User: The target is the UPF0102 protein ZBT109_0891 from Pseudomonadota: MGTLPARPSDTGPAHISVVTPPPLPAPRGRALGQRMETLACRYLERHGLQLRTRNHHARYGELDLVMTDRDTCVFVEVRYRQHSQHGSPFDSVTPRKQQRLILAAQHYLMQHALDMPCRFDIIGLSGTVQAPDITWMRHAFDAC

The starting design is a 63-residue minibinder: MPLFGNLEEIRERVKTPRQRRYARTILRQQEERARNGAFDGFDARDLRYVRRFIAVLKRIVGR

A model of the two together, with the target as the first chain:
């Protein structure tokens, strides 16, 4: 009569040899890309930009981050290079990719009824998630 | 599956004369890019999107 109802677990954490933390995420493909976008977003926020939209579900296809810098809408392409290769991460944005990004940006502005100045920036990341080397190219190409 | 979202939503969102003027600017830019071959490397799906985007813009601006 004086016993409490049984709990789902009666053992304290100290008696479990290991409560396995979730496995470390494999830093590849989609998961790595999402971590790099998070790092880029936080970096830009520290520099005064405000997040409007983050495309972690590829809803807009070609737009990684959409941010505001004062009165300007900033579309941010996030690029990650695991190794310091010759040339910059910015050399990999082909003319075709630029045209697709411009279309996506213009579609976004129209869809959200935003008639404000805009630009494209590139955030290049290298190194590790824990110690990234971040390069910010402002006004990488015109979007509007 | 849309590459760039729902184009028809744009028509519902552009309502003011200032927004129509901006749509006219965007339309002019896309038409100039098309004349300059900017879309020559696009596949059929992306070309269909470009044509639809231009058509929607034309409807908005009254062309």
């Amino acid at each position: 009569m004086g016993t409490l109802p049984a709990r789902p677990s009666d053992t304290g954490p100290a008696h479990i040899s290991v409560v396995t933390p979730p496995p470390l995420p494999a830093p590849r493909g989609r998961a790595l890309g999402q971590r790099m976008e998070t790092l880029a977003c936080r970096y830009l926020e520290r520099h005064g930009l405000q997040l409007r939209t983050r495309n972690h579900h590829a809803r807009y296809g070609e737009l990684d981050l959409v941010m505001t810098d004062r009165d300007t809408c900033v579309f941010v392409e996030v690029r990650y290079r695991q190794h310091s290769q010759h040339g910059s991460p910015f050399d990999s944005v082909t003319p075709r990719k630029q045209q697709r990004l411009i279309l996506a940006a213009q579609h976004y502005l129209m869809q959200h009824a935003l008639d404000m100045p805009c630009r494209f920036d590139i955030i290049g990341l290298s190194g590790t998630v824990q110690a990234p080397d971040i390069t910010w190219m402002r006004h990488a190409f015109d979007a509007c | 599956m849309p590459l760039f979202g729902n184009l028809e939503e744009i028509r519902e969102r552009v309502k003011t004369p200032r927004q129509r003027r901006y749509a006219r600017t965007i339309l002019r830019q896309q038409e100039e890019r098309a004349r300059n071959g900017a879309f020559d490397g696009f596949d059929a799906r992306d070309l269909r999107y470009v044509r639809r985007f231009i058509a929607v813009l034309k409807r908005i601006v009254g062309r």

Where does it sit?

Model: It lies along a target helix that offers basic R96 and R100, nonpolar I102, L103, A104 and M110, and polar Q99, Q106, H107 and Q111. Target loop residues, including D115, border the site. Every structure and binding effect here is computed by a prediction model, and none is measured.

User: What does N6H+I26V do?

Model: This variant is predicted to bind more weakly than the start, which stays the best design so far. The binder's loop residue N6 grazes target H107, and I26 in helix 2 rests against target Q106. Valine may leave a gap there, but the variant has no reliable placement to confirm it.

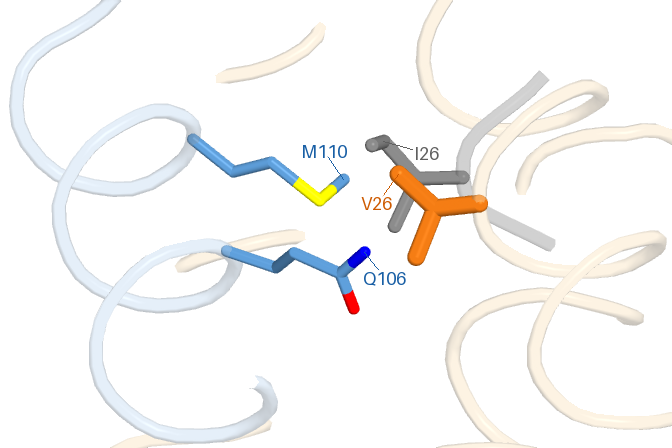
I26V beside target Q106 and M110, with the old side chain gray, the new one orange and target residues blue. Each close-up shows one of several predicted models, with close polar atoms joined by dashes; a bond that most other predictions lack is treated as absent in the text.

User: What about F4K+I26T?

Model: The modelled interaction gets weaker, and the pose is uncertain. In the binder's opening loop, F4 lies against target A104 and H107. Lysine replaces that ring with a charge while threonine makes position 26 smaller and more polar, so either could cost nonpolar packing.

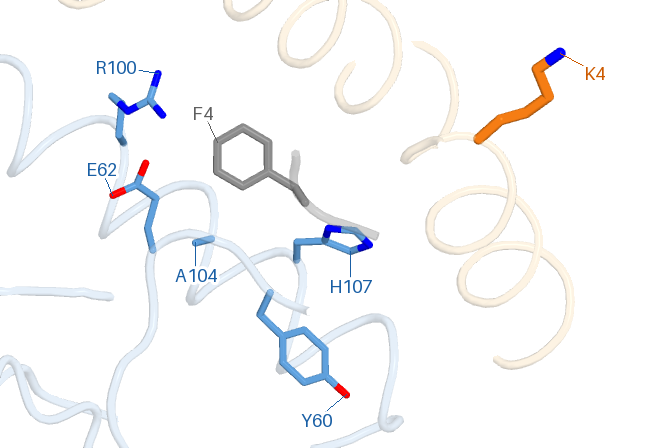
F4K laid onto the earlier pose, near target A104 and H107.

User: And R33Y+F42E?

Model: The pair is predicted to be harmful. Binder R33 in helix 2 meets target I102, and the loop residue F42 covers target R96, Q99, R100 and L103. Glutamate might suit the arginines, but probably cannot replace the ring's broad surface. The new contacts are unresolved.

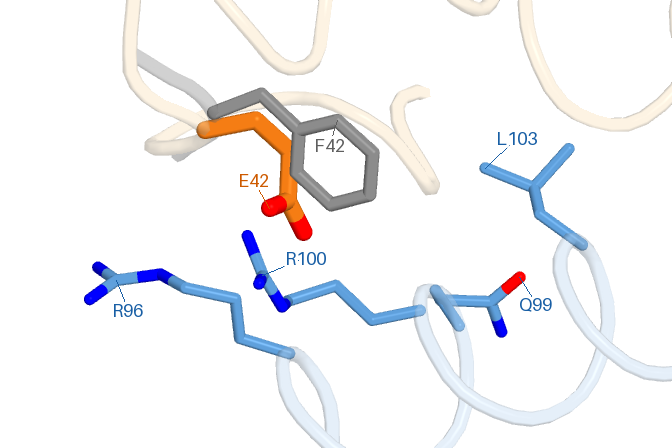
F42E laid onto the earlier pose, among target R96, Q99, R100 and L103.

User: How does R13M+Y22A fare?

Model: It is predicted to bind far more tightly and becomes the best design so far. In binder helix 1, R13 lies against target Q111, whereas M13 also reaches H107 and M110, a good setting for a flexible nonpolar chain. In helix 2, Y22 contacts target L109, M110 and D115, while A22 keeps only M110.

The binder shifts: its E9 gains a salt bridge to target R59, its N6 a backbone hydrogen bond to Y60, and its L3 contact with R100, while its F4 and I10 leave H107. Removing the bulky tyrosine may permit this seating, though neither edit is tested alone.

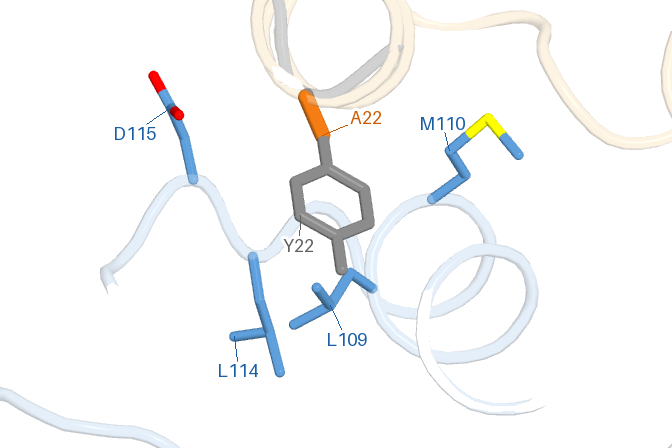
Y22A near target L109, M110 and D115, with the old binder laid onto the new pose.

User: Building on that, what does R21H+Q30N give?

Model: Predicted binding weakens. In binder helix 2, R21 brushes target D115, while H21 makes no lasting contact. N30 keeps the hydrogen bond of Q30 to target Q106 but loses its packing, perhaps because it is shorter. Binder M13 also loses target M110.

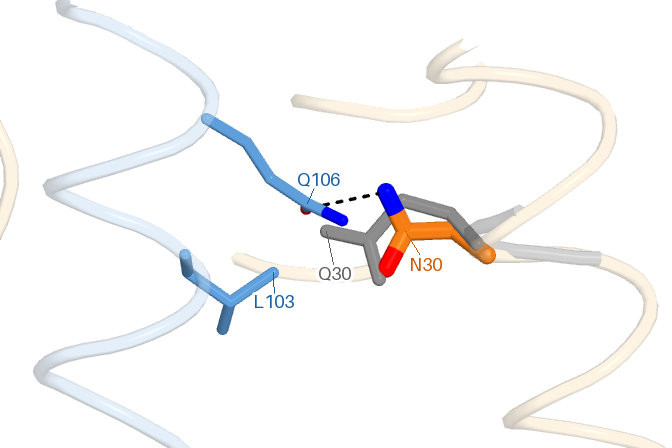
Q30N near target L103 and Q106, with the old binder laid onto the new pose.

User: What happens with Q30H+F42S?

Model: The modelled interaction gets much weaker, with no dependable pose. Histidine may not reproduce the hydrogen bond from binder Q30 to target Q106, and serine removes the ring that now rests on target Q99.

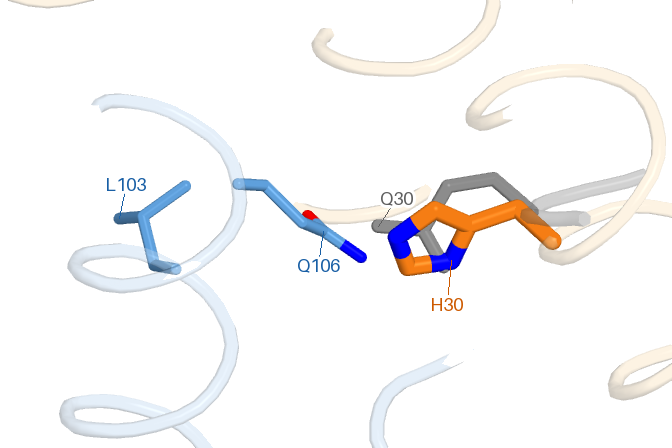
Q30H beside target L103 and Q106.

User: And R18E+D46E?

Model: These edits are predicted to be very harmful. Binder R18 in helix 2 only skims target A113, while D46 in helix 3 forms a salt bridge with target R96. E18 might repel target D115, and the longer E46 might fit the bridge poorly, but the placement is too uncertain to tell.

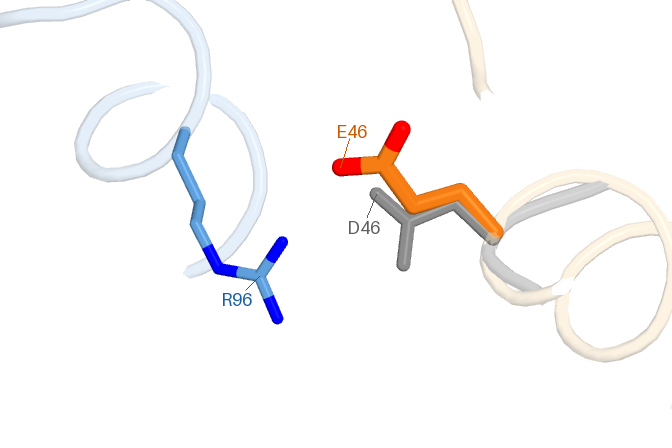
D46E laid onto the earlier pose, beside target R96.

User: What does T25S+Q29M do?

Model: The modelled interaction gets stronger, making this the best design so far. Both helix 2 positions keep their partners: serine, like threonine, hydrogen bonds to target D115, and methionine, like glutamine, lies against target C144. A nonpolar chain may suit that cysteine better. Elsewhere, binder F4 gains target A104 and H107, and binder A22 gains A113, while some contacts with target Y60 and R100 go. The contacts do not single out either edit.

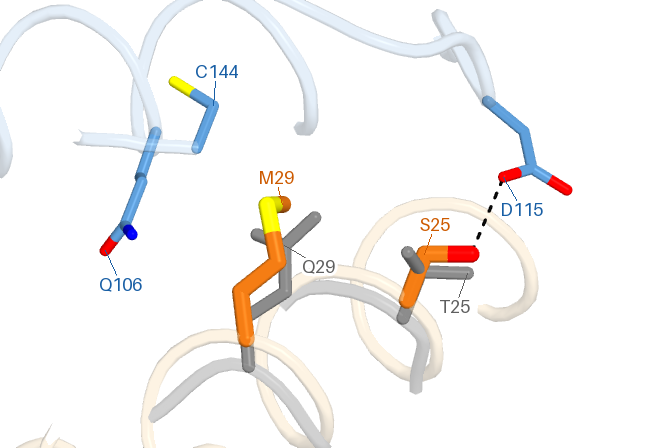
T25S+Q29M with target Q106, D115 and C144.

User: With those carried forward, how does N6M+L57V do?

Model: It is predicted to bind far more weakly. Binder N6 hardly reaches target Y60, but L57 in helix 3 helps enclose target M110. Valine may fall short of that methionine, although no trustworthy pose emerges.

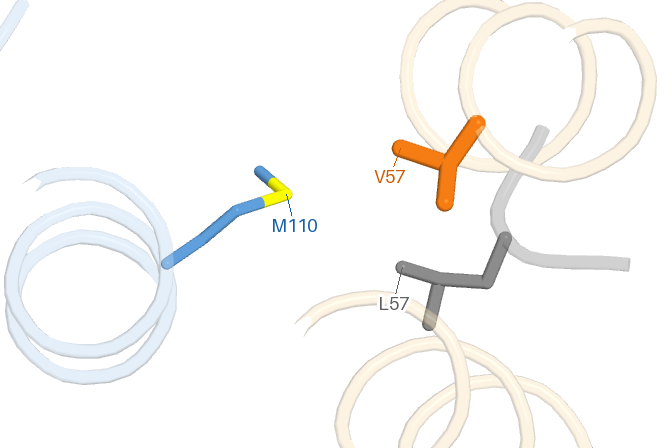
L57V beside target M110.

User: What about I10K+I26R?

Model: Predicted binding drops sharply, and the binder cannot be placed reliably. Its I10 in helix 1 contacts target H107 and M110, and its I26 contacts Q106 and M110. Burying two positive charges around that methionine is probably costly.

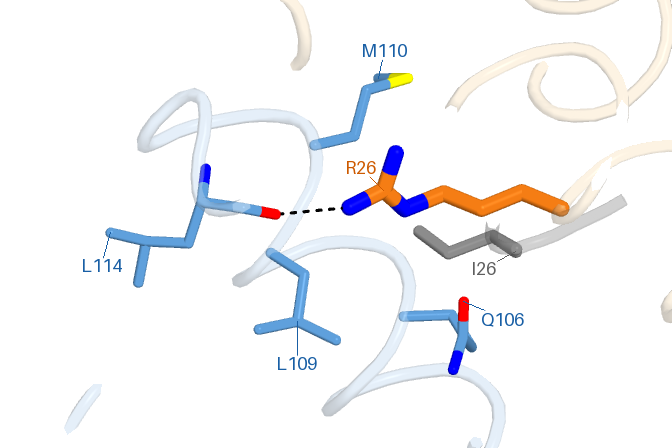
I26R near target Q106, L109, M110 and L114.

User: And S25H+R33F?

Model: This pair is predicted to be strongly harmful. Binder S25 hydrogen bonds to target D115, and R33 does so to target Q99 while leaning on I102. Phenylalanine cannot make that bond, and histidine may be too bulky at 25. The new geometry remains uncertain.

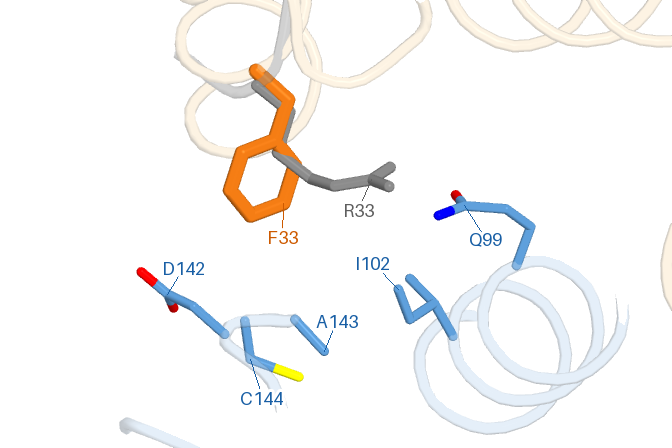
R33F laid onto the earlier pose, near target Q99, I102 and C144.

User: How does A22L+R45Q turn out?

Model: The modelled interaction becomes far weaker. Binder L22 contacts target L109 and M110 in place of A113. Q45 removes a positive charge near target R96, seemingly a benefit, but finds no steady partner. Binder P2 loses its backbone hydrogen bond to target R100, and binder L3 leaves R96 and L103 for Y60. Bulk at 22 may be nudging the binder out of position.

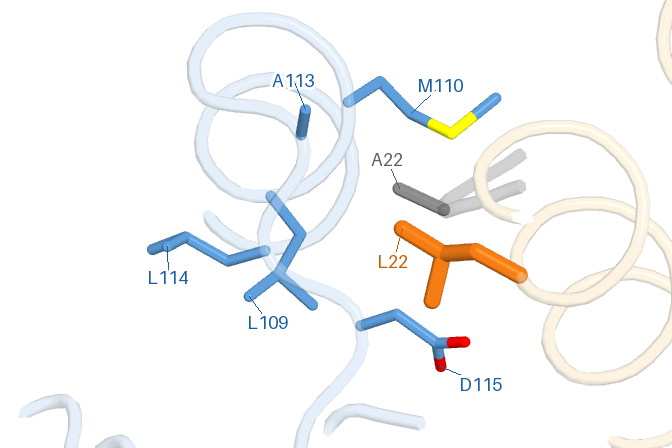
A22L among target L109, M110, A113 and D115.

User: What does R33I+F42V give?

Model: Much weaker binding is predicted, without a clear pose. Both original binder residues meet target Q99, R33 by a hydrogen bond and F42 by packing. The short, branched replacements cannot supply that bond and probably lack the reach.

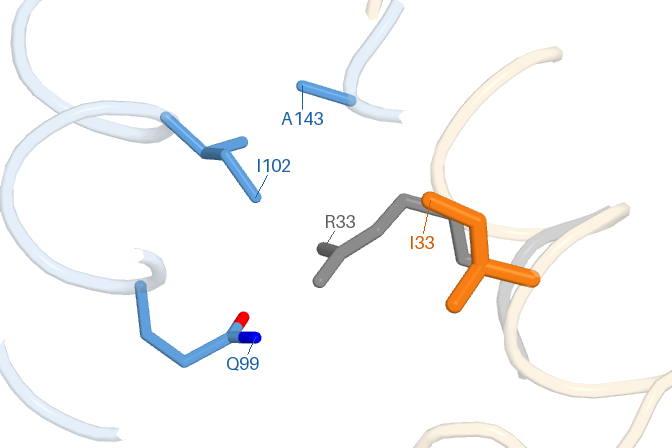
R33I laid onto the earlier pose, near target Q99, I102 and A143.

User: And A22I+S25N?

Model: The variant is predicted to bind much more weakly. Binder I22 touches target L109, M110, L114 and D115 as well as A113, yet N25 loses the hydrogen bond to target D115. Binder M1 and L3 also let go of target R96. Extra local contact may again come at the expense of the overall fit.

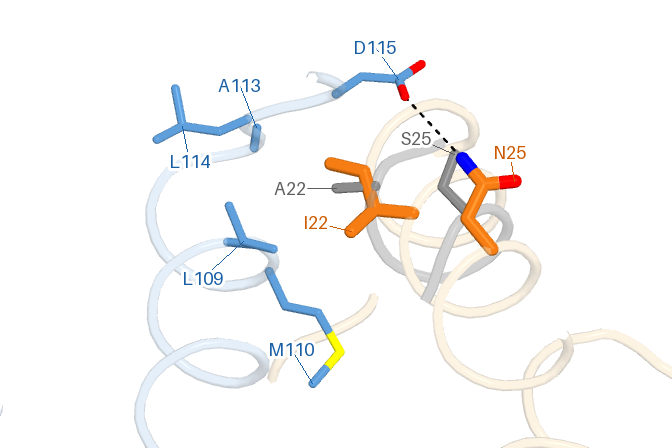
A22I+S25N with target L109, M110, A113, L114 and D115.

User: What happens with R33H+D46S?

Model: It is predicted to be very harmful. The edits shorten the binder side chains that bond to target Q99 and R96, and serine has no charge for the salt bridge. Losing those links is a plausible cause, though no credible pose shows it.

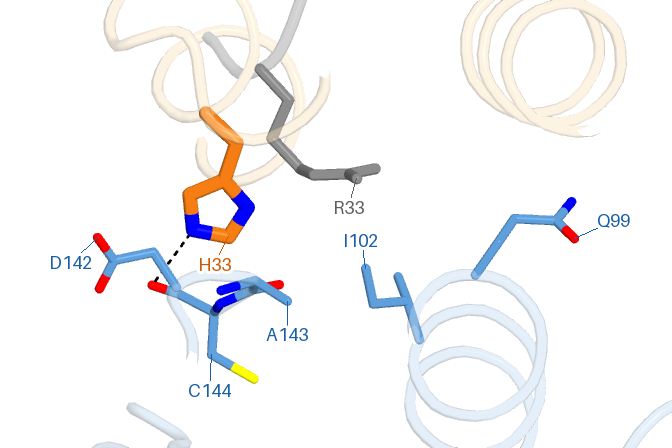
R33H near target Q99, I102 and C144.

User: What about L3Y+D46Y?

Model: The modelled interaction gets weaker. In the binder's opening loop, Y3 rests on target R100 instead of R96 and L103. Y46 trades the salt bridge with target R96 for packing and a hydrogen bond with Q99. Binder M1 and P2 lose their backbone hydrogen bonds to the target, and the new contacts apparently do not compensate.

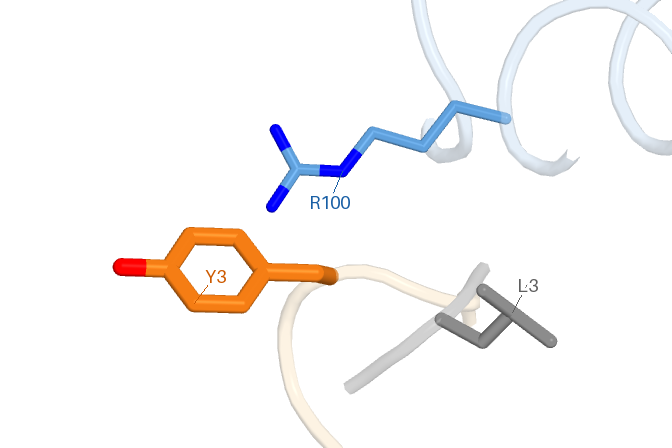
L3Y beside target R100, with the old binder laid onto the new pose.

User: How does R18V+D46W fare?

Model: Weaker binding is predicted. Binder V18 settles against target A113, which R18 only skims, and W46 lies on target Q99 and L103. However, the salt bridge goes, as do the backbone bonds from binder M1 and P2. This suggests that added packing is a poor exchange for engaging target R96 and R100.

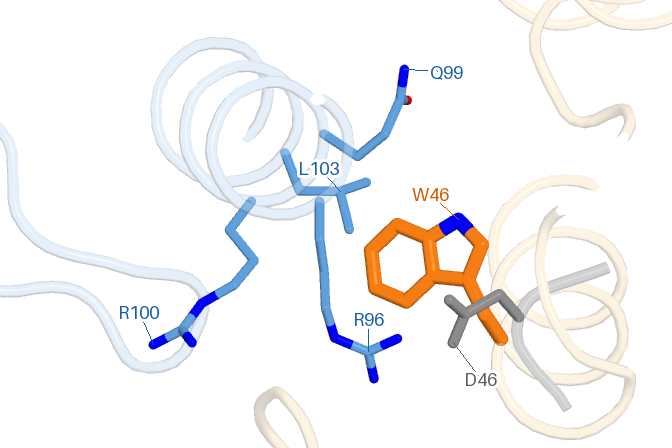
D46W among target R96, Q99, R100 and L103.

User: And I26A+Q30R?

Model: The modelled interaction weakens greatly, leaving the pose unresolved. Alanine removes most of the binder side chain covering target Q106 and M110, and arginine puts a long, charged group where Q30 hydrogen bonds to target Q106. Either could spoil the middle of the interface.

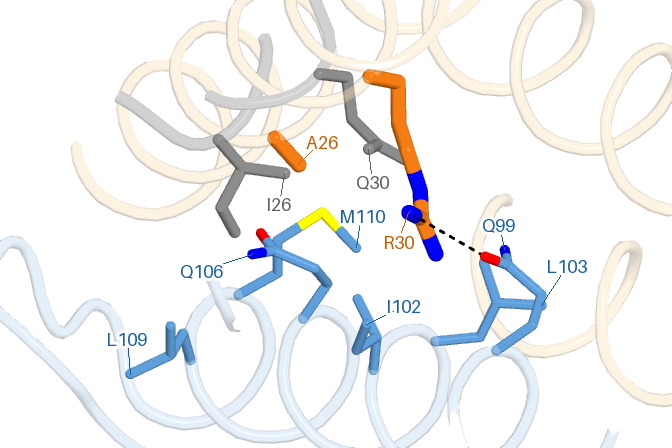
I26A+Q30R near target L103, Q106 and M110.

User: Which design is best overall?

Model: R13M+Y22A+T25S+Q29M is predicted to bind far more tightly than the start, with a confidently modelled interface. Its sequence is: MPLFGNLEEIREMVKTPRQRRAARSILRMQEERARNGAFDGFDARDLRYVRRFIAVLKRIVGR

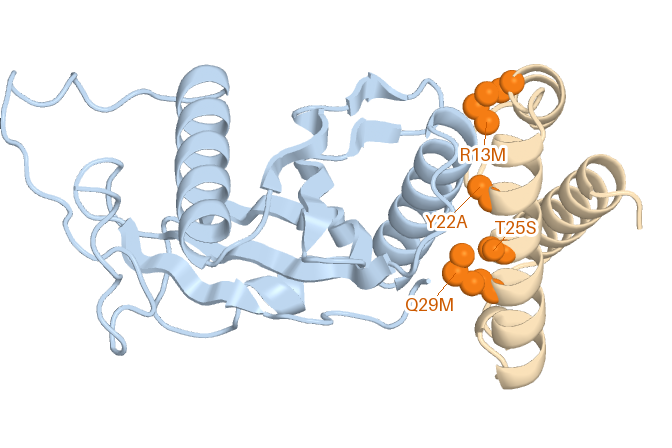
The whole final complex, with the target pale blue, the binder pale orange and side chains that differ from the start as orange spheres.

User: What does this target want from a binder?

Model: The predictions favor a nonpolar cradle for target M110, formed by binder I10, M13, V14, A23, I26, F53 and L57. Binder L3, F4, Y49 and F53 cover target L103. Nearby, they favor a small residue at binder position 22, methionine at 29 against target C144, and phenylalanine at 42 against target Q99.

Polar links surround this packing: binder E9 to target R59, S25 to D115, Q30 to Q106, R33 to Q99 and D46 to R96, along with backbone bonds from the binder's first two residues to target R96 and R100.

The predictions disfavor shortening or charging the cradle, adding bulk at 22 or 25, and replacing binder Q30, R33, F42 or D46, even where a substitute makes new contacts. Because the edits come in pairs, each preference at a single position remains an inference.